# Designing a minibinder against a bacterial antirestriction protein

Target, a bacterial antirestriction protein: MNNAIITRQPIAEDHRINHTADIFGVYFPMRVEPLVYAHAGNMAPEYDGGYWEFYALSNGGFYMAPAMDKQFQVCCENGFEGLLSADALGIAVCLYAYSNLSFSGINGFTETCAQQYHWLREFMLGHPEARCVLGAID

Starting binder: DKKKKKKLINAIMMNTAYLIRMKGGLYGKILEPEEEEPMIEIVEEFYEKIKDLSVEELEKIYDKLAKELQ

Predicted structure:
């Protein structure tokens, strides 16, 4: 196991249900997915839905991002404004969701979200757009 | 076997959660805790009903859910 290099693999459509169930259980459709989409809409006025790609990280992390080749203008509550690719937008909104849900008070789920935040943040720090993502989630 | 049964239960539980939100007209909306708690309780009670069923019984439930979802 090499934690110094965090790799990403797309999750095949026929594995998505079991992968997200193994991590989050029913809280994925009940809590995580709706919150991710809400953050995307709040941060990126140009976001109007569409298909999202799901990714597994070699450290155990998970995130999802809009499956499109597009830059989004992002306006965050903390005052950040800038451009993020669809991939970077996905990373940012998942970090927001995991942070928010880590205070949900649901045993097991709270700890899972905190762990996912940590793992995704580790991946994000090596991302080409890390500086912009850090600005967005500050 | 146990791996197939686990995957099937996972699929049933996840599709049930999606269906409950869809039928309530609430899919894609952020729910308040007092609205969400009863829905989660229903889903968790359903797990208790199905966790010990045979693969054949679970397959029937899965097929029914698949028809309801599309």
């Amino acid at each position: 196991m090499n934690n110094a290099i965090i790799t990403r693999q797309p999750i095949a459509e026929d594995h998505r249900i079991n992968h997200t169930a193994d991590i989050f259980g029913v809280y994925f459709p009940m809590r995580v997915e709706p919150l991710v989409y809400a953050h995307a809409g709040n941060m990126a006025p140009e976001y109007d839905g569409g298909y999202w790609e799901f990714y597994a990280l070699s450290n155990g992390g998970f995130y999802m991002a809009p499956a499109m080749d597009k830059q989004f203008q992002v306006c965050c509550e903390n005052g950040f404004e800038g451009l993020l690719s669809a991939d970077a937008l996905g990373i940012a909104v998942c970090l927001y969701a995991y942070s928010n849900l880590s205070f949900s008070g649901i045993n097991g789920f709270t700890e899972t979200c905190a762990q996912q935040y940590h793992w995704l943040r580790e991946f994000m720090l090596g991302h080409p757009e890390a500086r912009c993502v850090l600005g967005a989630i500050d | 076997d146990k791996k197939k049964k686990k995957k099937l239960i996972n699929a049933i539980m996840m599709n049930t959660a999606y269906l409950i939100r869809m039928k309530g007209g609430l899919y894609g909306k952020i729910l308040e805790p007092e609205e969400e708690e009863p829905m989660i309780e229903i889903v968790e009670e359903f797990y208790e009903k199905i966790k010990d069923l045979s693969v054949e019984e679970l397959e029937k439930i899965y097929d029914k859910l698949a028809k309801e979802l599309q």

All structures here, and all gains, losses or ties in binding, are computed rather than measured.

## The first helix and its neighbours

Problem: Binder M14, in helix 1, rests against target I17, T20, A21, G25, F28 and P29. Is binding preserved with M14Q?

Solution: No, predicted binding is reduced. Q14 keeps I17 and P29 and hydrogen-bonds to T20, while binder M13 gains target V26. A polar amide probably suits this largely nonpolar patch less well.

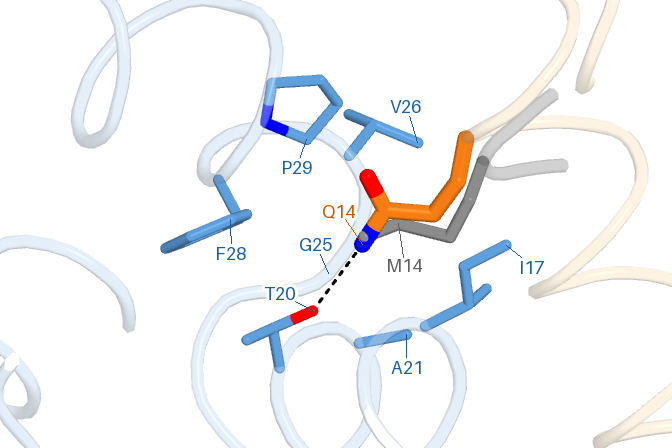
M14Q beside target I17, T20, A21, F28 and P29, with the old side chain gray, the new one orange and the target blue. Here and below, any dashes link polar atoms that lie close in one sampled model; the description keeps to bonds found in a majority of the models.

Problem: If you tried M14F at that same patch, what would you anticipate?

Solution: A predicted decline, with no reliable bound arrangement. Phenylalanine is nonpolar too, but its rigid ring may not fit where methionine can bend.

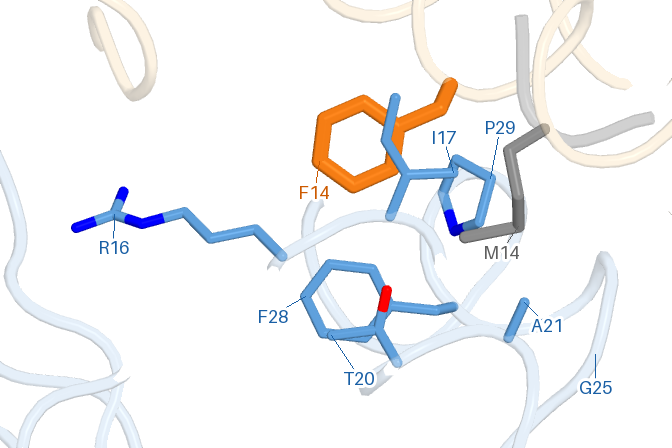
M14F with target I17, T20, A21, F28 and P29.

Problem: This round pairs M14W with I30Y, replacing a binder loop residue that touches target P34, L35 and A38. Does binding get worse or better?

Solution: Worse, the model suggests, and the binder's placement is uncertain. Tryptophan may share phenylalanine's difficulty, though either substitution could be responsible.

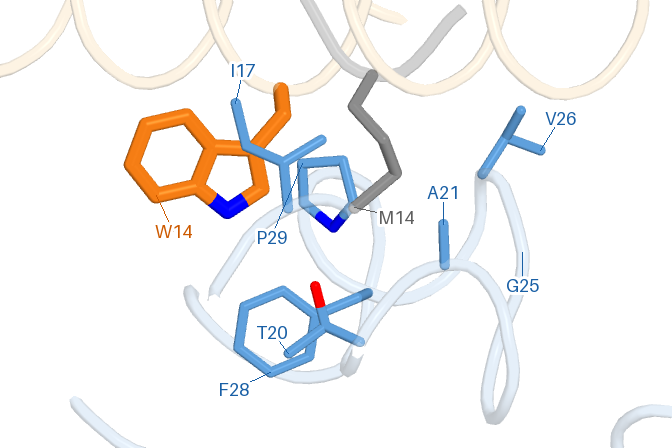
M14W with target I17, T20, A21, F28 and P29.

Problem: Binder Y18, in helix 1, touches target I17, P29 and E33, hydrogen-bonding to E33. Binder E36, in helix 2, forms a salt bridge with target R31. Do Y18L and E36Q strengthen binding?

Solution: No, predicted binding gets much weaker, with no dependable complex. Leucine cannot make the tyrosine's hydrogen bond, a plausible cost, but its effect cannot be separated from that of E36Q.

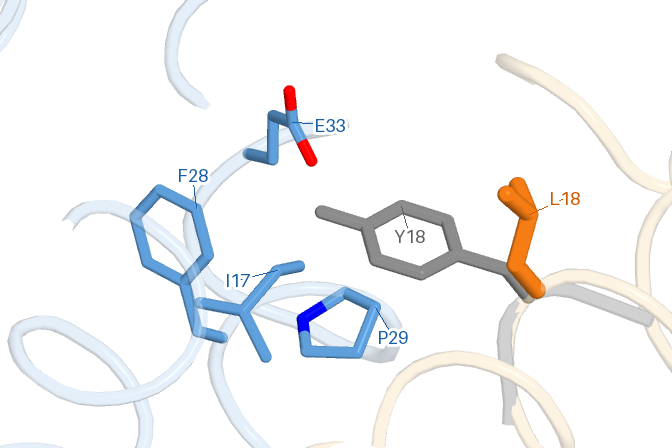
Y18L, overlaid on the earlier design's pose, with target I17, F28, P29 and E33.

## The second helix and nearby contacts

Problem: In helix 2, binder E36 pairs with target R31, and binder V43 leans on target V26. Is E36N with V43T favourable or unfavourable?

Solution: Strongly unfavourable in the prediction, which finds no convincing placement. Threonine's hydroxyl may be a poor partner for valine, although neither substitution is tested alone.

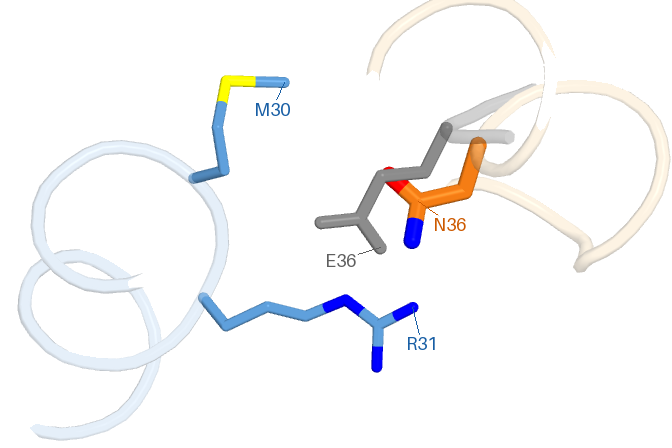
E36N, overlaid on the earlier design's pose, with target M30 and R31.

Problem: Binder M13, in helix 1, only grazes target V26, as binder K29, in the loop, does target P34. Is binding preserved with M13L and K29W?

Solution: Yes, it is predicted to be essentially preserved. Both new side chains remain marginal contacts, which probably explains the indifference. The starting design remains the current lead.

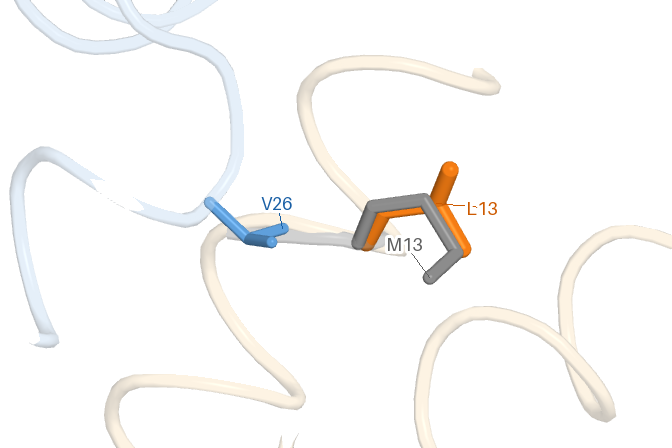
M13L with target V26.

Problem: In helix 2, binder M39 touches target M30, and binder I40 touches target Y27 and M30. What would you anticipate from M39R and I40N?

Solution: A steep predicted decline, with no trustworthy bound structure. Together they put a charge and an amide against a nonpolar surface, probably spoiling the hydrophobic packing.

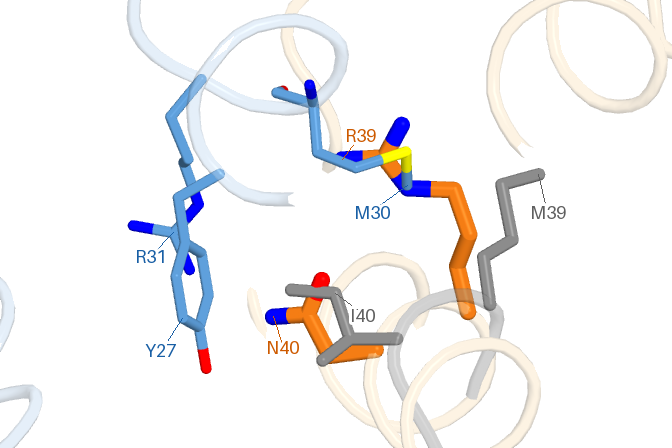
M39R and I40N, overlaid on the earlier design's pose, with target Y27, M30 and R31.

Problem: Binder K7, in helix 1, scarcely reaches target N18, while binder E36 has its salt bridge to target R31. Does binding get worse or better with K7E and E36A?

Solution: Better, by prediction, and this becomes the current lead. E7 settles against N18, while A36 just brushes target M30 and R31. The credit cannot be divided, but the salt bridge appears dispensable, so its loss alone is unlikely to explain the E36Q and E36N variants.

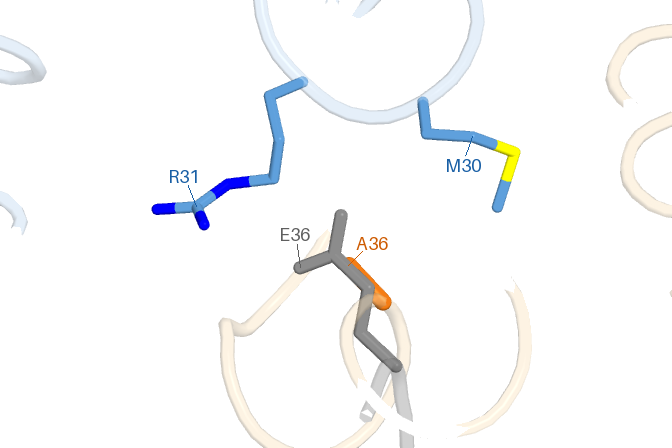
E36A with target M30 and R31.

## The edges of the interface and the loop

Problem: Binder E7 now lies against target N18, and binder L31, in the loop, skims target M30. Do E7F and L31K strengthen binding?

Solution: No, modelled binding weakens, and the binder sits differently. F7 touches target I17 and N18, and K31 makes a backbone hydrogen bond with target N42. These contacts may simply not compensate for the shift.

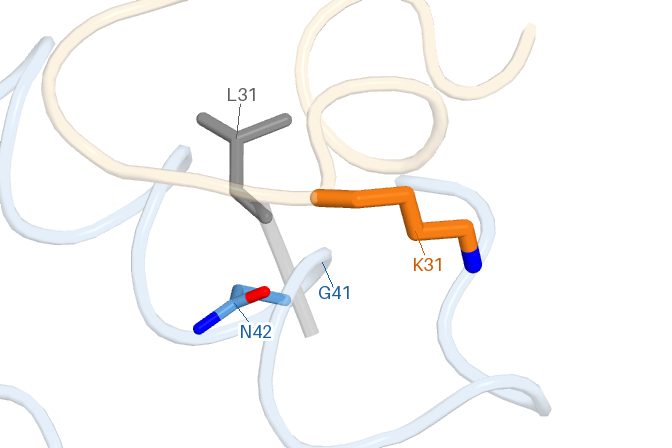
L31K with target G41 and N42, the old binder overlaid on the new pose.

Problem: Binder N10, in helix 1, hydrogen-bonds to target N18 and D22 and touches A21. Binder E37, in helix 2, forms a salt bridge with target R31. Is N10R with E37Y favourable or unfavourable?

Solution: Unfavourable, as computed. R10 keeps A21 and forms a salt bridge with D22 but loses N18, and Y37 only grazes target I106. Despite some gains elsewhere, binder K6 loses target D22, E7 loses N18 and M14 loses T20. Arginine may displace an existing polar network, though E37Y could also contribute.

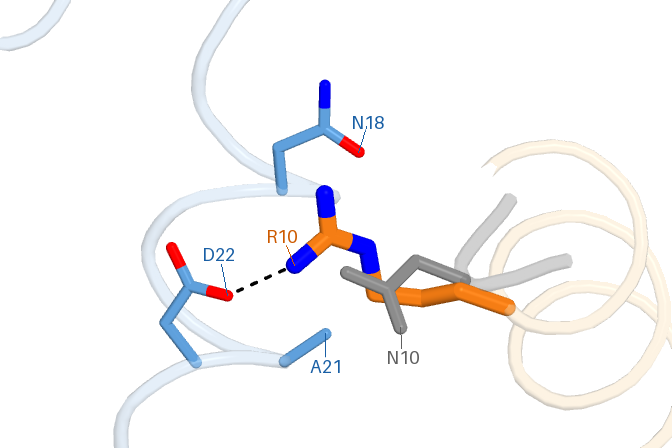
N10R with target N18, A21 and D22.

Problem: In the current lead, binder loop residue I30 touches target A38, and binder P33, in helix 2, hardly meets target R31. Is binding preserved with I30V and P33K?

Solution: Preserved and improved, the model indicates, so both are carried forward. V30 rests on target L35 and K33 on target I106. Binder L31 gains a backbone hydrogen bond with target R31, and binder I40 reaches target V26. The pair may let the loop and helix 2 seat more closely.

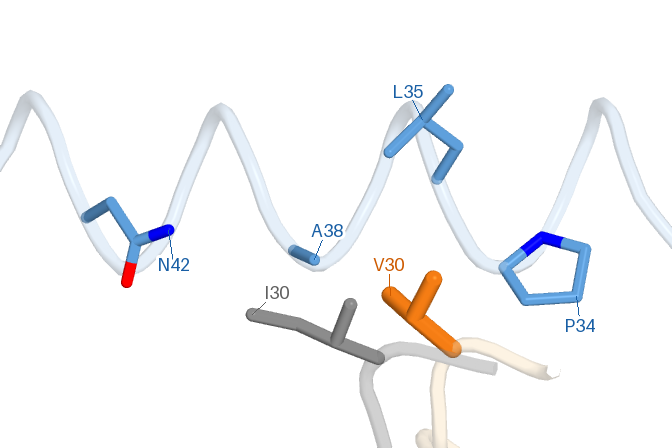
I30V with target P34, L35, A38 and N42.

## The centre of the first helix

Problem: Binder R21 hydrogen-bonds to the backbone of target P29 and touches target M30. What would you anticipate from R21L?

Solution: A predicted improvement, giving a new current lead. L21 packs against both P29 and M30, although binder A17 loses P29 and binder Y18 loses its packing against target E33. Covering this nonpolar spot with leucine seems worth more than arginine's hydrogen bond.

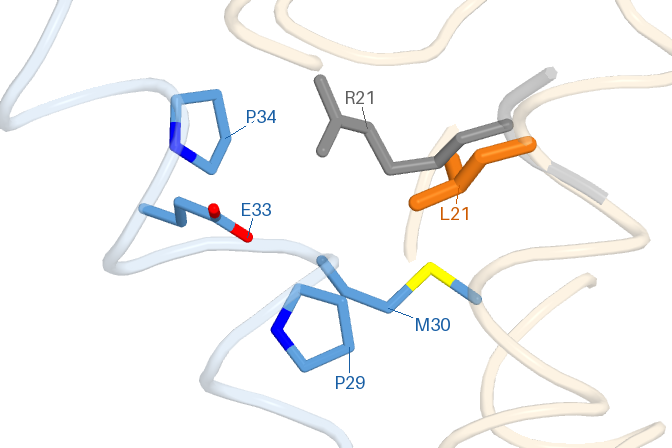
R21L with target P29, M30, E33 and P34.

Problem: Binder M14 now spans target I17, T20, A21, G25, V26, F28 and P29. Does binding get worse or better with M14V?

Solution: Much worse, according to the model. V14 reaches only I17, A21 and P29. Binder K6 also loses its salt bridge to target D22, and binder N10 its hydrogen bond to target N18. Valine is probably too short to fill the site.

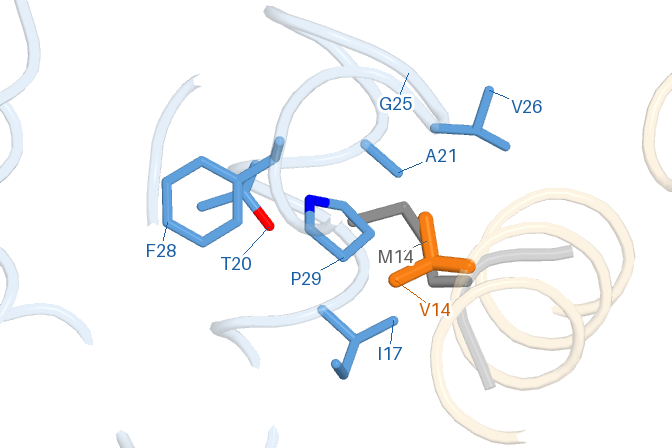
M14V with target I17, T20, A21, V26, F28 and P29.

## Around the rim and beyond

Problem: In helix 1, binder K3 has no lasting target contact, while binder N10 engages target N18, A21 and D22. Do K3E and N10T strengthen binding?

Solution: No, binding is expected to weaken. E3 stays out of contact, and T10 touches N18 without either hydrogen bond. Binder K6 loses target D22, E7 loses N18 and M14 loses F28. Losing asparagine's amide is the likelier cause, though it is not isolated.

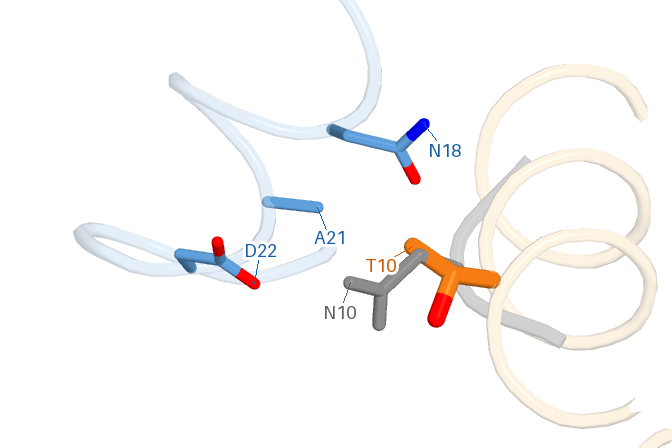
N10T with target N18, A21 and D22.

Problem: Binder G28, in the loop, is just within reach of target P34, and binder M39 rests on target M30. Is G28Y with M39F favourable or unfavourable?

Solution: Neither; it looks neutral in the prediction, and the current lead stays. Y28 meets target E33 and Y37, and F39 keeps M30, but binder V43 loses target V26. Gains and losses may cancel.

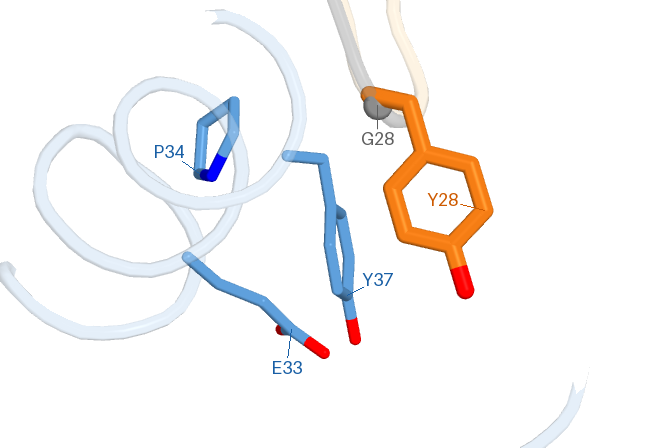
G28Y with target E33, P34 and Y37.

Problem: Binder V55, in helix 3, makes no consistent contact with the target. Is binding preserved with V55I?

Solution: Yes, predicted binding is essentially preserved, and the current lead is kept. I55 also stays clear of the target, as expected for a conservative change away from the interface.

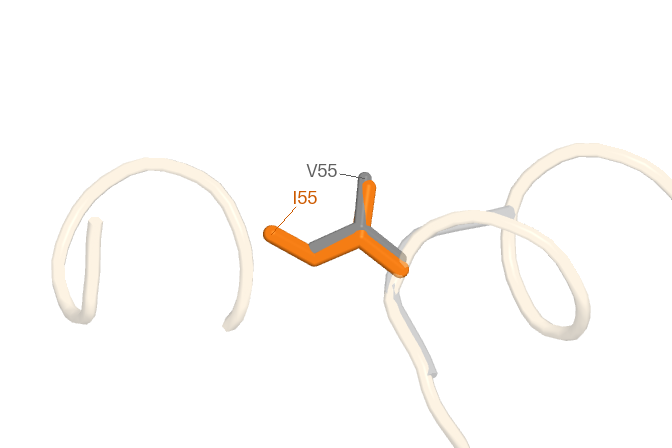
V55I, with no target residue close enough to be drawn.

## The first helix and the loop together

Problem: Binder L21 covers target P29 and M30, and binder V30 touches target L35. What would you anticipate from L21M and V30I?

Solution: A large predicted decline. M21 keeps only M30, and I30 trades L35 for target A38, while binder A17 and I20 gain target M30. The lost P29 and L35 contacts may matter, but these modest changes do not fully explain so large a drop.

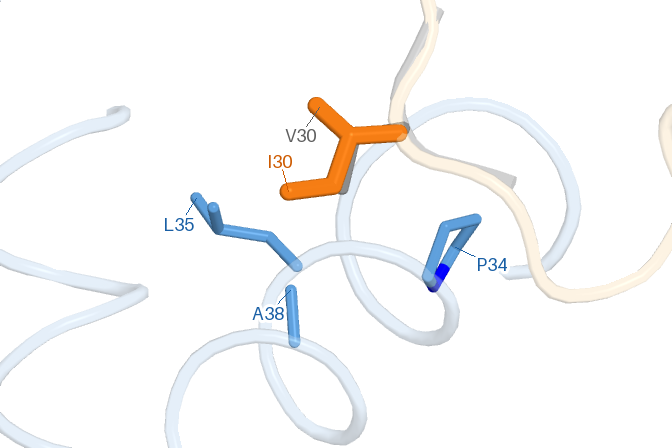
V30I with target P34, L35 and A38.

Problem: Binder K6, in helix 1, forms a salt bridge with target D22, and binder K33 now lacks a stable contact. Does binding get worse or better with K6R and K33P?

Solution: Most likely neither, by prediction, so the current lead stands. R6 keeps the salt bridge, and P33 brushes target R31. Restoring proline at no evident cost hints that I30V mattered more than P33K earlier.

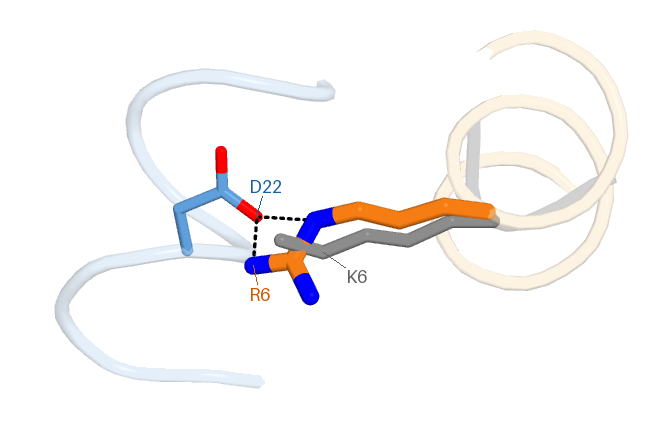
K6R with target D22.

Problem: Binder M14 fills its patch between target I17 and P29, and binder Y27, in the loop, hydrogen-bonds to target E33. Do M14N and Y27F strengthen binding?

Solution: No, computed binding is far weaker. N14 touches only I17, F27 has no lasting contact, and binder I40 loses target V26. A short polar residue probably leaves the patch unfilled, and the missing tyrosine hydroxyl may add to the loss.

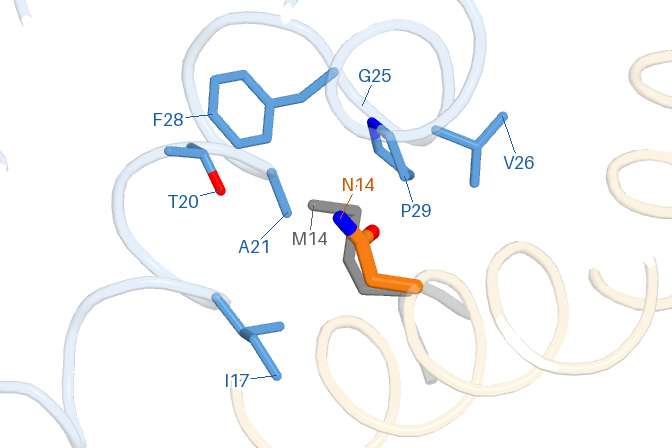
M14N with target I17, T20, A21, V26, F28 and P29.

## What the target wants

The best design carries K7E, R21L, I30V, P33K and E36A. It has a confidently modelled interface and is predicted to bind far better than the start.

Its sequence: DKKKKKELINAIMMNTAYLILMKGGLYGKVLEKEEAEPMIEIVEEFYEKIKDLSVEELEKIYDKLAKELQ

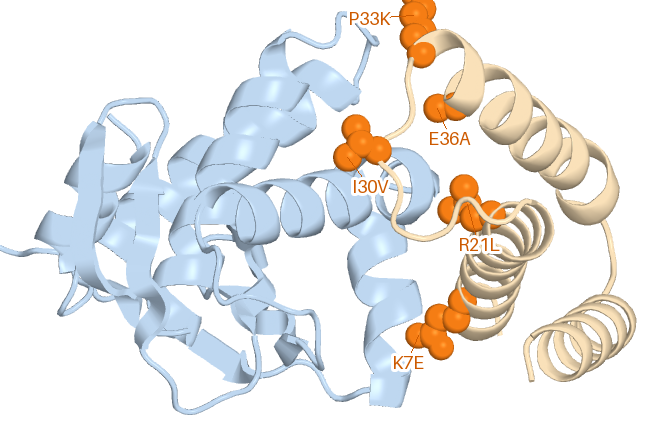
The final complex, with the target pale blue, the binder pale orange and the side chains that differ from the start as orange spheres.

The predictions favour a nonpolar centre built around binder M14, whose long, flexible side chain spans target I17, T20, A21, G25, V26, F28 and P29. They also favour leucine at binder position 21, against target P29 and M30, and, less certainly, valine at 30, against target L35. Binder M39, I40 and V43 cover target V26, Y27 and M30 and appear to need nonpolar side chains, with phenylalanine tolerated at 39 alongside G28Y.

Around that centre, the models favour keeping specific polar partners: lysine or arginine at binder position 6 for target D22, binder E7 beside target N18, binder N10 for target N18 and D22, and binder Y18 and Y27 for target E33. These preferences rest on paired substitutions and are less firm. The salt bridge from binder position 36 seems optional.

The predictions argue against short, polar or aromatic replacements for binder M14, polar residues on the packing face of helix 2, and undoing the pairing of binder L21 and V30.